# Side-chain edits at a nanobody's interface with Glr4050

The target is the Glr4050 protein from Cyanophyceae, or possibly one domain of it: MRFDPSVGSEIQKTRPALIVSATPFNGRTKLTMLPLTSREPNNPKMLSVLVAVEPSLQNGLKQKSYVIGIDPATFDKQRLVQYLGQLEADPLRRVQRILQLYLGLGP

The starting binder is a nanobody of 119 residues: QVQLVESGGGLVQAGGSLRLSCAASGIPLSNFRGGWYRQAPGKERELVAGINGNGASTYYADSVKGRFTISRDNAKNTVYLQMNSLKPEDTAVYYCAAVVSIRKAKRYWGQGTQVTVSS

Modelled complex:
């Protein structure tokens, strides 16, 4: 199953989001995404569900960011105004593991 | 074949300046993201500065904002990094990089150029 790990920005907050829905389903008007934050939380339990991502030419992030692996949301594609780039394979795999566990999709 | 060749590194005293150049062959940099990474001994390579193919958007790491300026000259197919107010912490091997196909994550690297800032 192919994935498009595109990072984009939302109109209202210019906050990055990672597309996590599989490519065959992304032809619809809606996408499922995880938000990114530049703020590292103090709570140790939250640290275990964040994936740190350094800025790169590939991903287009402007600062060190954290993918919030437990906040999936489905929005209209029109909420994304800018393509930033693609998340690297290693952090993507870590995100997918966190999301799998969060959703109760076993080993 | 795609080649990125860095130049302009060297030894400089703290507070000094250097200008790094990255000449590209085999690709027109005007159509791709270009940038500079650095790697100090024992540390991971980090993105220092980046510039879009159209030149409209730049990136700088917090540690270099206000001191470093990235630019490009499309006629020479070259990306530059002007490094001012250099600090010993800037000591690293600096690598030029280009991302040719963002969706396929195709990335090219130069050989690296040493920058050493003495206190």

Residues are numbered sequentially along each chain, without an antibody numbering scheme. Nothing here is measured: structures and binding outcomes alike are computed.

The site comprises a target loop, Pro55 to Lys62, and a strand segment, Tyr83 to Gln86, with Arg2 nearby. At the start, binder Arg33 and Tyr37 lie against target Leu57 and hydrogen-bond to its backbone, and Arg33 also bonds to the backbone of target Leu84. Binder Leu47 covers target Pro55, Ser56 and Leu57.

## 1. Ser101→Leu

Binder Ser101, in CDR3, has no steady contact with the target. With leucine there, predicted binding is weaker. The mutant has no reliable pose, and the contacts offer no explanation.

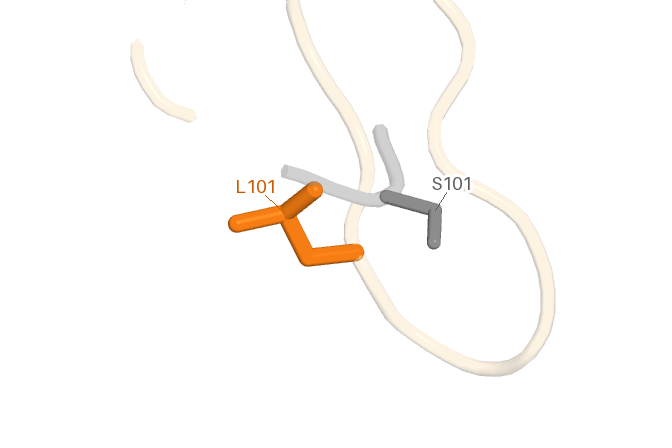
Ser101→Leu on the earlier pose, with the old side chain gray and the new one orange; target residues, blue in other close-ups, are too distant to draw. Dashes in these pictures mark polar contacts in a single prediction; a bond that most other predictions lack is treated as absent in the text.

## 2. Tyr59→Leu, Arg103→Gly, Arg107→Phe

In CDR2, Tyr59 rests against target Pro55 and Lys62. In CDR3, Arg103 grazes target Tyr83 and Gln86, and Arg107 grazes Gln58. Computed binding goes down, and the mutant cannot be placed with confidence. Losing the flat ring at 59 may contribute, but no edit is isolated.

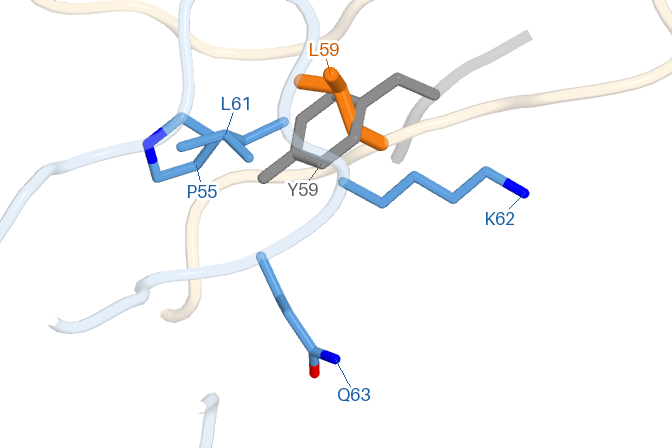
Tyr59→Leu beside target Pro55 and Lys62.

## 3. Thr58→Tyr, Ile102→Thr, Arg103→Leu

Binder Thr58 brushes target Lys62, Ile102 packs against target Tyr83, and Arg103 skims the strand. Predicted affinity is about the same, and the edits are not kept. Tyr58 lies on target Leu57 and Gly60, while Leu103 meets Asp4 and makes a backbone hydrogen bond with Gln86. Thr102 only grazes Gln86, and binder Ser57 loses its bond to Lys62, so gains and losses may cancel.

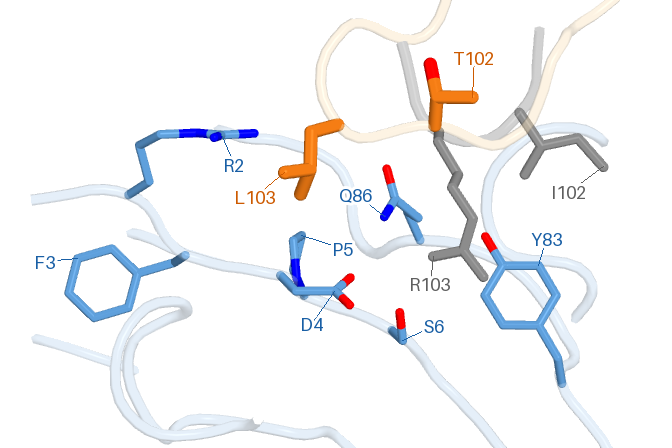
Arg103→Leu and Ile102→Thr near target Asp4, Tyr83 and Gln86.

## 4. Ser57→Val, Arg103→Gln

Binder Ser57 hydrogen-bonds to target Lys62, and Arg103 lightly touches the target strand. This pair gives weaker predicted binding and an uncertain pose. Valine lacks the hydroxyl and glutamine the charge, but their effects cannot be separated.

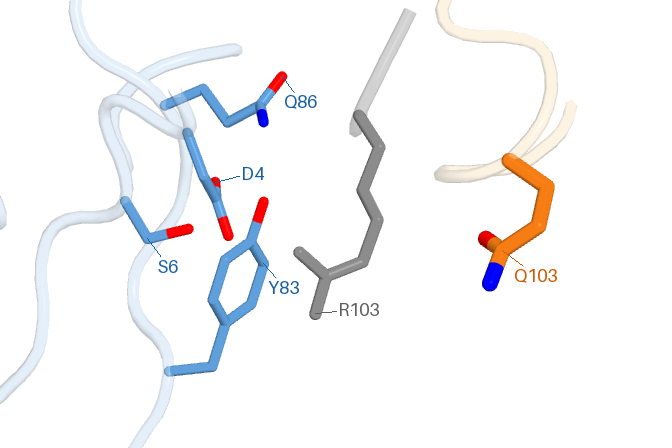
Arg103→Gln on the earlier pose, near target Asp4, Tyr83 and Gln86.

## 5. Arg33→Asn, Ile102→Phe

Arg33, in CDR1, bonds to the backbone of target Leu57 and Leu84, while Ile102 leans on Tyr83. Predicted affinity is lower, with no dependable pose. Asparagine is probably too short to bridge loop and strand, although the phenylalanine may also matter.

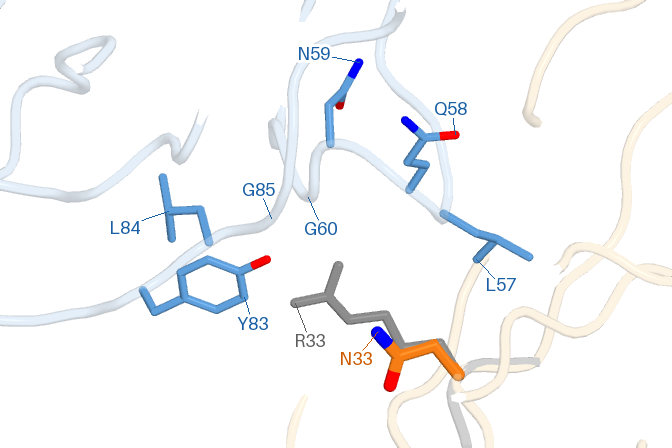
Arg33→Asn on the earlier pose, near target Leu57 and Leu84.

## 6. Ser57→Tyr, Val99→Thr, Ala105→Gln

Binder Ser57 bonds to target Lys62, while Val99 and Ala105 in CDR3 sit against target Leu57 and Gln58 respectively. Together the edits send computed binding down, leaving the pose unresolved. One possible cost is threonine's hydroxyl, a poor partner for the nonpolar Leu57.

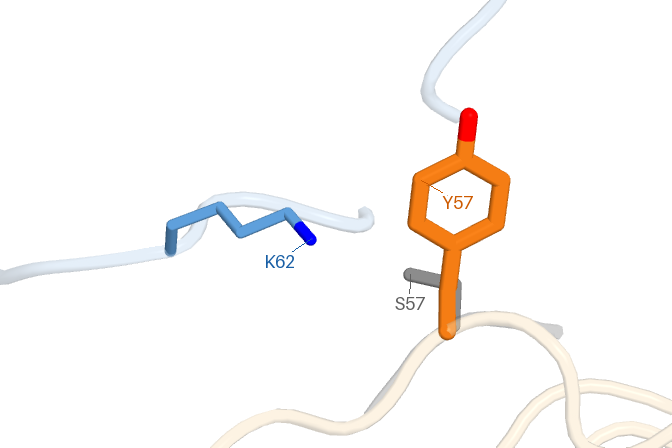
Ser57→Tyr on the earlier pose, beside target Lys62.

## 7. Gly50→Pro, Tyr59→Phe, Arg103→Lys

Gly50, in CDR2, grazes target Leu57, Tyr59 covers Pro55 and Lys62, and Arg103 brushes the strand. Predicted binding is essentially unchanged, so the starting design stays.

Pro50 still grazes Leu57, and Phe59 preserves the ring's contacts, suggesting that the hydroxyl is dispensable. Lys103 forms a salt bridge with target Asp4 and joins Ile102 against Gln86. Perhaps offsetting this, binder Ser57 lets go of Lys62 and Ala105 of Gln58.

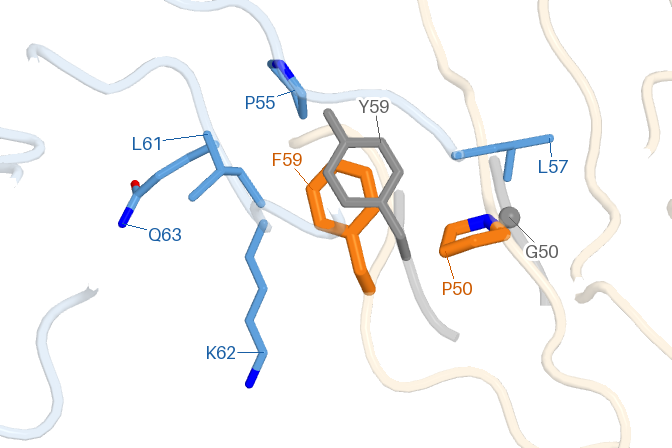
Tyr59→Phe and Gly50→Pro near target Pro55, Leu57 and Lys62.

## 8. Gly34→Asn, Ser57→Gly, Arg103→Leu

Gly34, in CDR1, just reaches target Leu57; binder Ser57 bonds to Lys62, and Arg103 skims the strand. The mutant's predicted affinity is lower. No convincing pose emerges to show which edit is responsible.

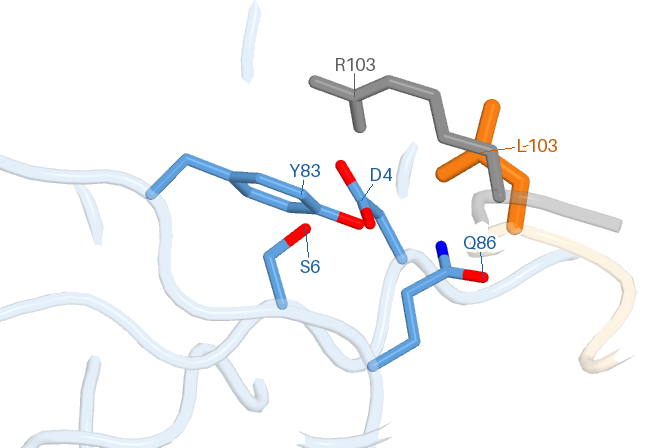
Arg103→Leu on the earlier pose, near target Asp4, Tyr83 and Gln86.

## 9. Arg103→Leu

Here the only edit is to Arg103, with its slight contact with target Tyr83 and Gln86. Computed binding goes down and the pose is unreliable. The same leucine is tolerated in mutant 3, so its effect seems to depend on the accompanying edits.

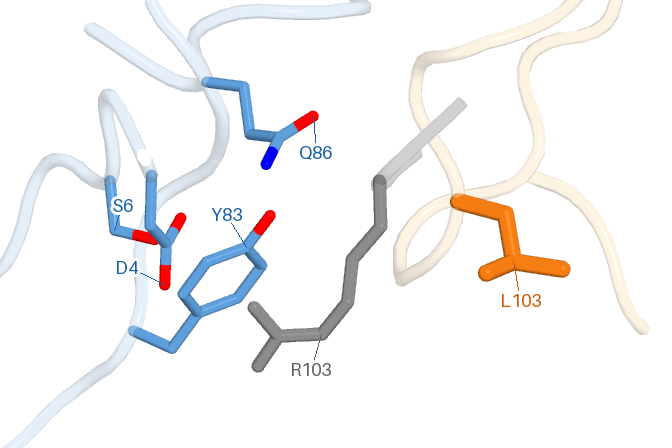
Arg103→Leu on the earlier pose, with target Asp4, Ser6, Tyr83 and Gln86.

## 10. Tyr59→Lys

The ring of Tyr59, lying against target Pro55 and Lys62, gives way to a flexible, charged chain. Predicted binding is weaker, without a settled pose. Lysine probably packs poorly on proline and may repel Lys62. A preference for an aromatic ring would also fit the leucine and phenylalanine mutants.

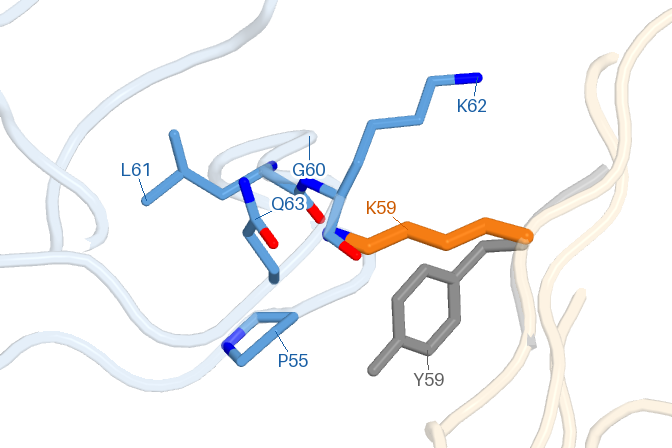
Tyr59→Lys on the earlier pose, beside target Pro55 and Lys62.

## 11. Ala97→Phe, Ile102→Lys, Ala105→His

Within CDR3, Ala97 grazes target Leu57, Ile102 rests on Tyr83, and Ala105 on Gln58. The result is lower predicted affinity and no trustworthy pose. Rings in place of the alanines could crowd the target loop, though neither is tested alone.

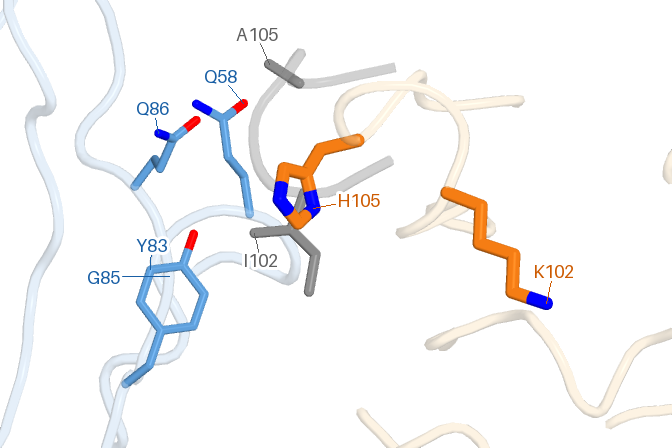
Ala105→His and Ile102→Lys on the earlier pose, near target Gln58, Tyr83 and Gln86.

## 12. Arg103→Thr

A short, neutral side chain replaces Arg103 at the edge of target Tyr83 and Gln86. Computed binding goes down, and the placement is uncertain. Positive charge near target Asp4 may help this starting design, as the tolerated lysine suggests, but mutant 3 shows it is not always needed.

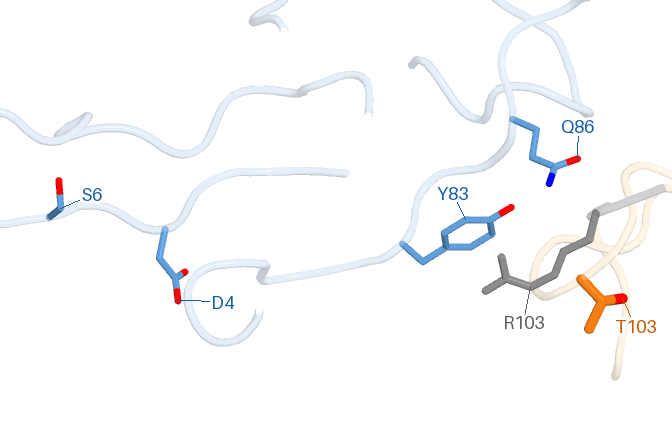
Arg103→Thr near target Asp4, Tyr83 and Gln86.

## 13. Val99→Tyr

Binder Val99 sits directly against target Leu57. Tyrosine makes predicted binding weaker and yields no credible pose. The space beside Leu57 may be too tight for a large ring.

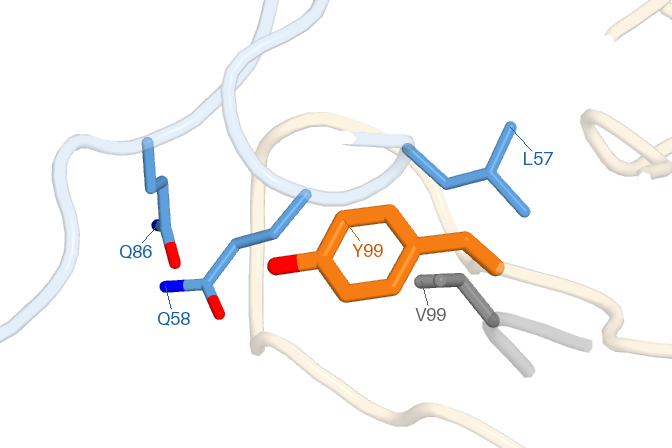
Val99→Tyr beside target Leu57, Gln58 and Gln86.

## 14. Gly34→Glu, Val100→Ile, Ile102→Arg

Gly34 grazes target Leu57, Val100 in CDR3 has no steady partner, and Ile102 leans on target Tyr83. Predicted affinity is higher, and this becomes the best design so far.

Glu34 only brushes Leu57, Ile100 has no lasting contact, and Arg102 skims Tyr83 and Gln86. The unedited Val99, however, now also packs against target Gln58. CDR3 may sit differently, but no single edit can be credited.

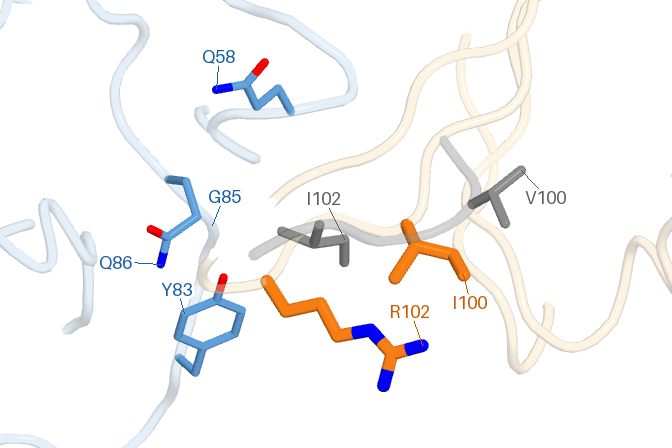
Ile102→Arg and Val100→Ile near target Gln58, Tyr83 and Gln86.

## 15. Phe32→Leu, Arg107→Asn

In the best design so far, Phe32 of CDR1 makes no steady target contact, and Arg107 hydrogen-bonds to target Gln58. Computed binding goes up, and both edits are carried forward. Asn107 keeps that bond with a short, neutral amide, while Leu32 still lacks a partner. The contacts do not explain the gain.

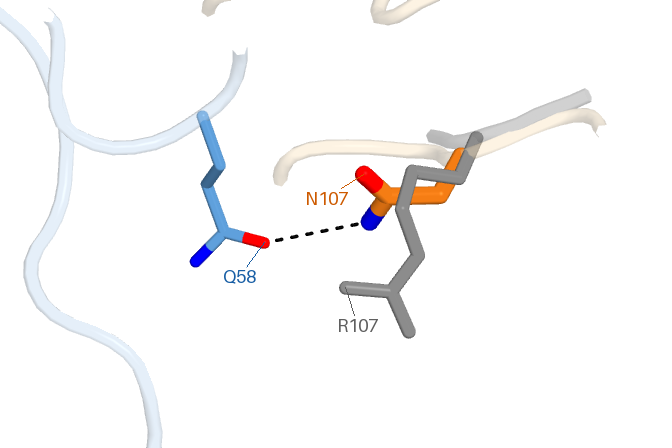
Arg107→Asn beside target Gln58.

## 16. Ser57→Glu

Binder Ser57 by now only brushes target Lys62. With glutamate, predicted affinity is about level, and the edit is dropped. Glu57 grazes target Lys62 and Gln82 without forming a salt bridge, which may explain why its charge adds little. Elsewhere, Arg103 gains a backbone hydrogen bond with target Gln86.

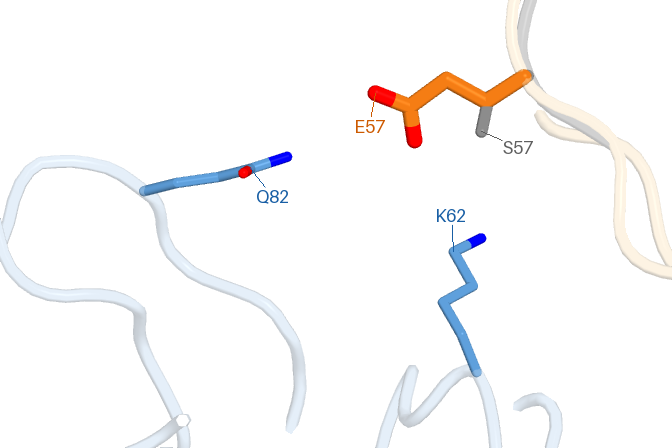
Ser57→Glu near target Lys62 and Gln82.

## 17. Arg33→Gln, Gly50→Glu, Val99→Ile

All these binder positions border target Leu57: Arg33 bonds to its backbone and that of Leu84, Gly50 grazes it, and Val99 packs against it and Gln58. Predicted binding is far weaker, with no reliable pose. Losing arginine's reach while adding charge and bulk around Leu57 is a plausible cause, though the edits cannot be weighed separately.

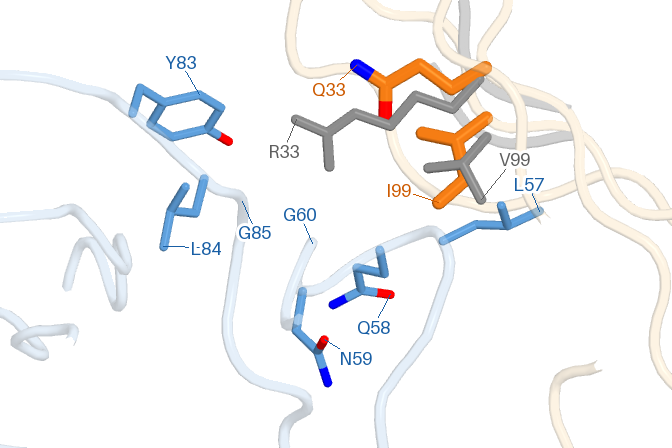
Arg33→Gln and Val99→Ile on the earlier pose, near target Leu57, Gln58 and Leu84.

## 18. Ser101→Leu

In the best design so far, Ser101 lightly touches target Tyr83 and Gly85. With leucine, computed binding goes up, and the edit is kept.

Leu101 packs against target Gln58 and Gln86, and binder Arg102 and Ala105 gain backbone hydrogen bonds with Gln86. The same edit weakens predicted binding in mutant 1. The edits adopted since then have probably positioned CDR3 so that leucine can fit between loop and strand.

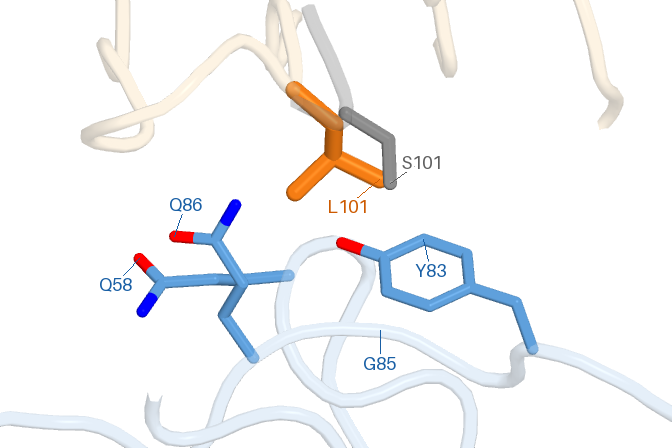
Ser101→Leu among target Gln58, Tyr83, Gly85 and Gln86.

## What the predictions favor

Mutant 18 is the best design overall, with a confidently modelled interface and far stronger predicted binding than the start. It carries Phe32→Leu, Gly34→Glu, Val100→Ile, Ser101→Leu, Ile102→Arg and Arg107→Asn.

Its sequence is: QVQLVESGGGLVQAGGSLRLSCAASGIPLSNLREGWYRQAPGKERELVAGINGNGASTYYADSVKGRFTISRDNAKNTVYLQMNSLKPEDTAVYYCAAVILRRKAKNYWGQGTQVTVSS

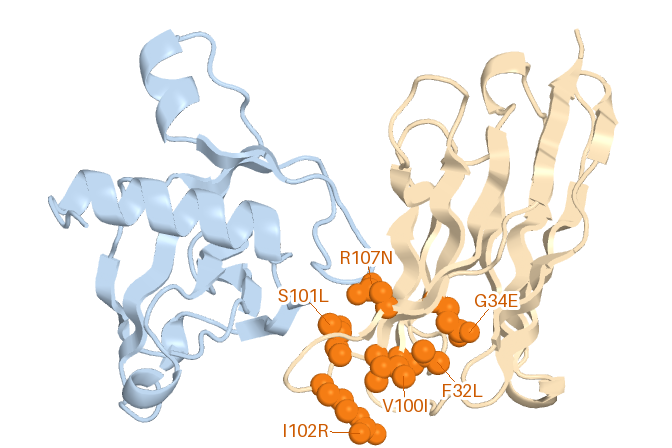
The final complex, with the target pale blue, the binder pale orange and the changed side chains as orange spheres.

The predictions favor enclosing target Leu57 with binder Arg33, Tyr37, Leu47 and a compact, nonpolar Val99. Arginine at 33 supplies the reach to bond to both loop and strand, and an aromatic ring at 59 suits target Pro55 and Lys62.

Target Gln58 and Gln86 anchor CDR3. The favored arrangement has leucine at 101, given the supporting edits, small alanine at 105, a hydrogen-bonding side chain at 107, and backbone bonds from 102 and 105 to Gln86. Binder Arg103 ends up near the like-charged target Arg2, yet no replacement tried in the starting design improves predicted binding.

The predictions argue against lysine at 59 and a bulky ring at 99 and, less directly, against shortening Arg33 or crowding target Leu57 with polar groups.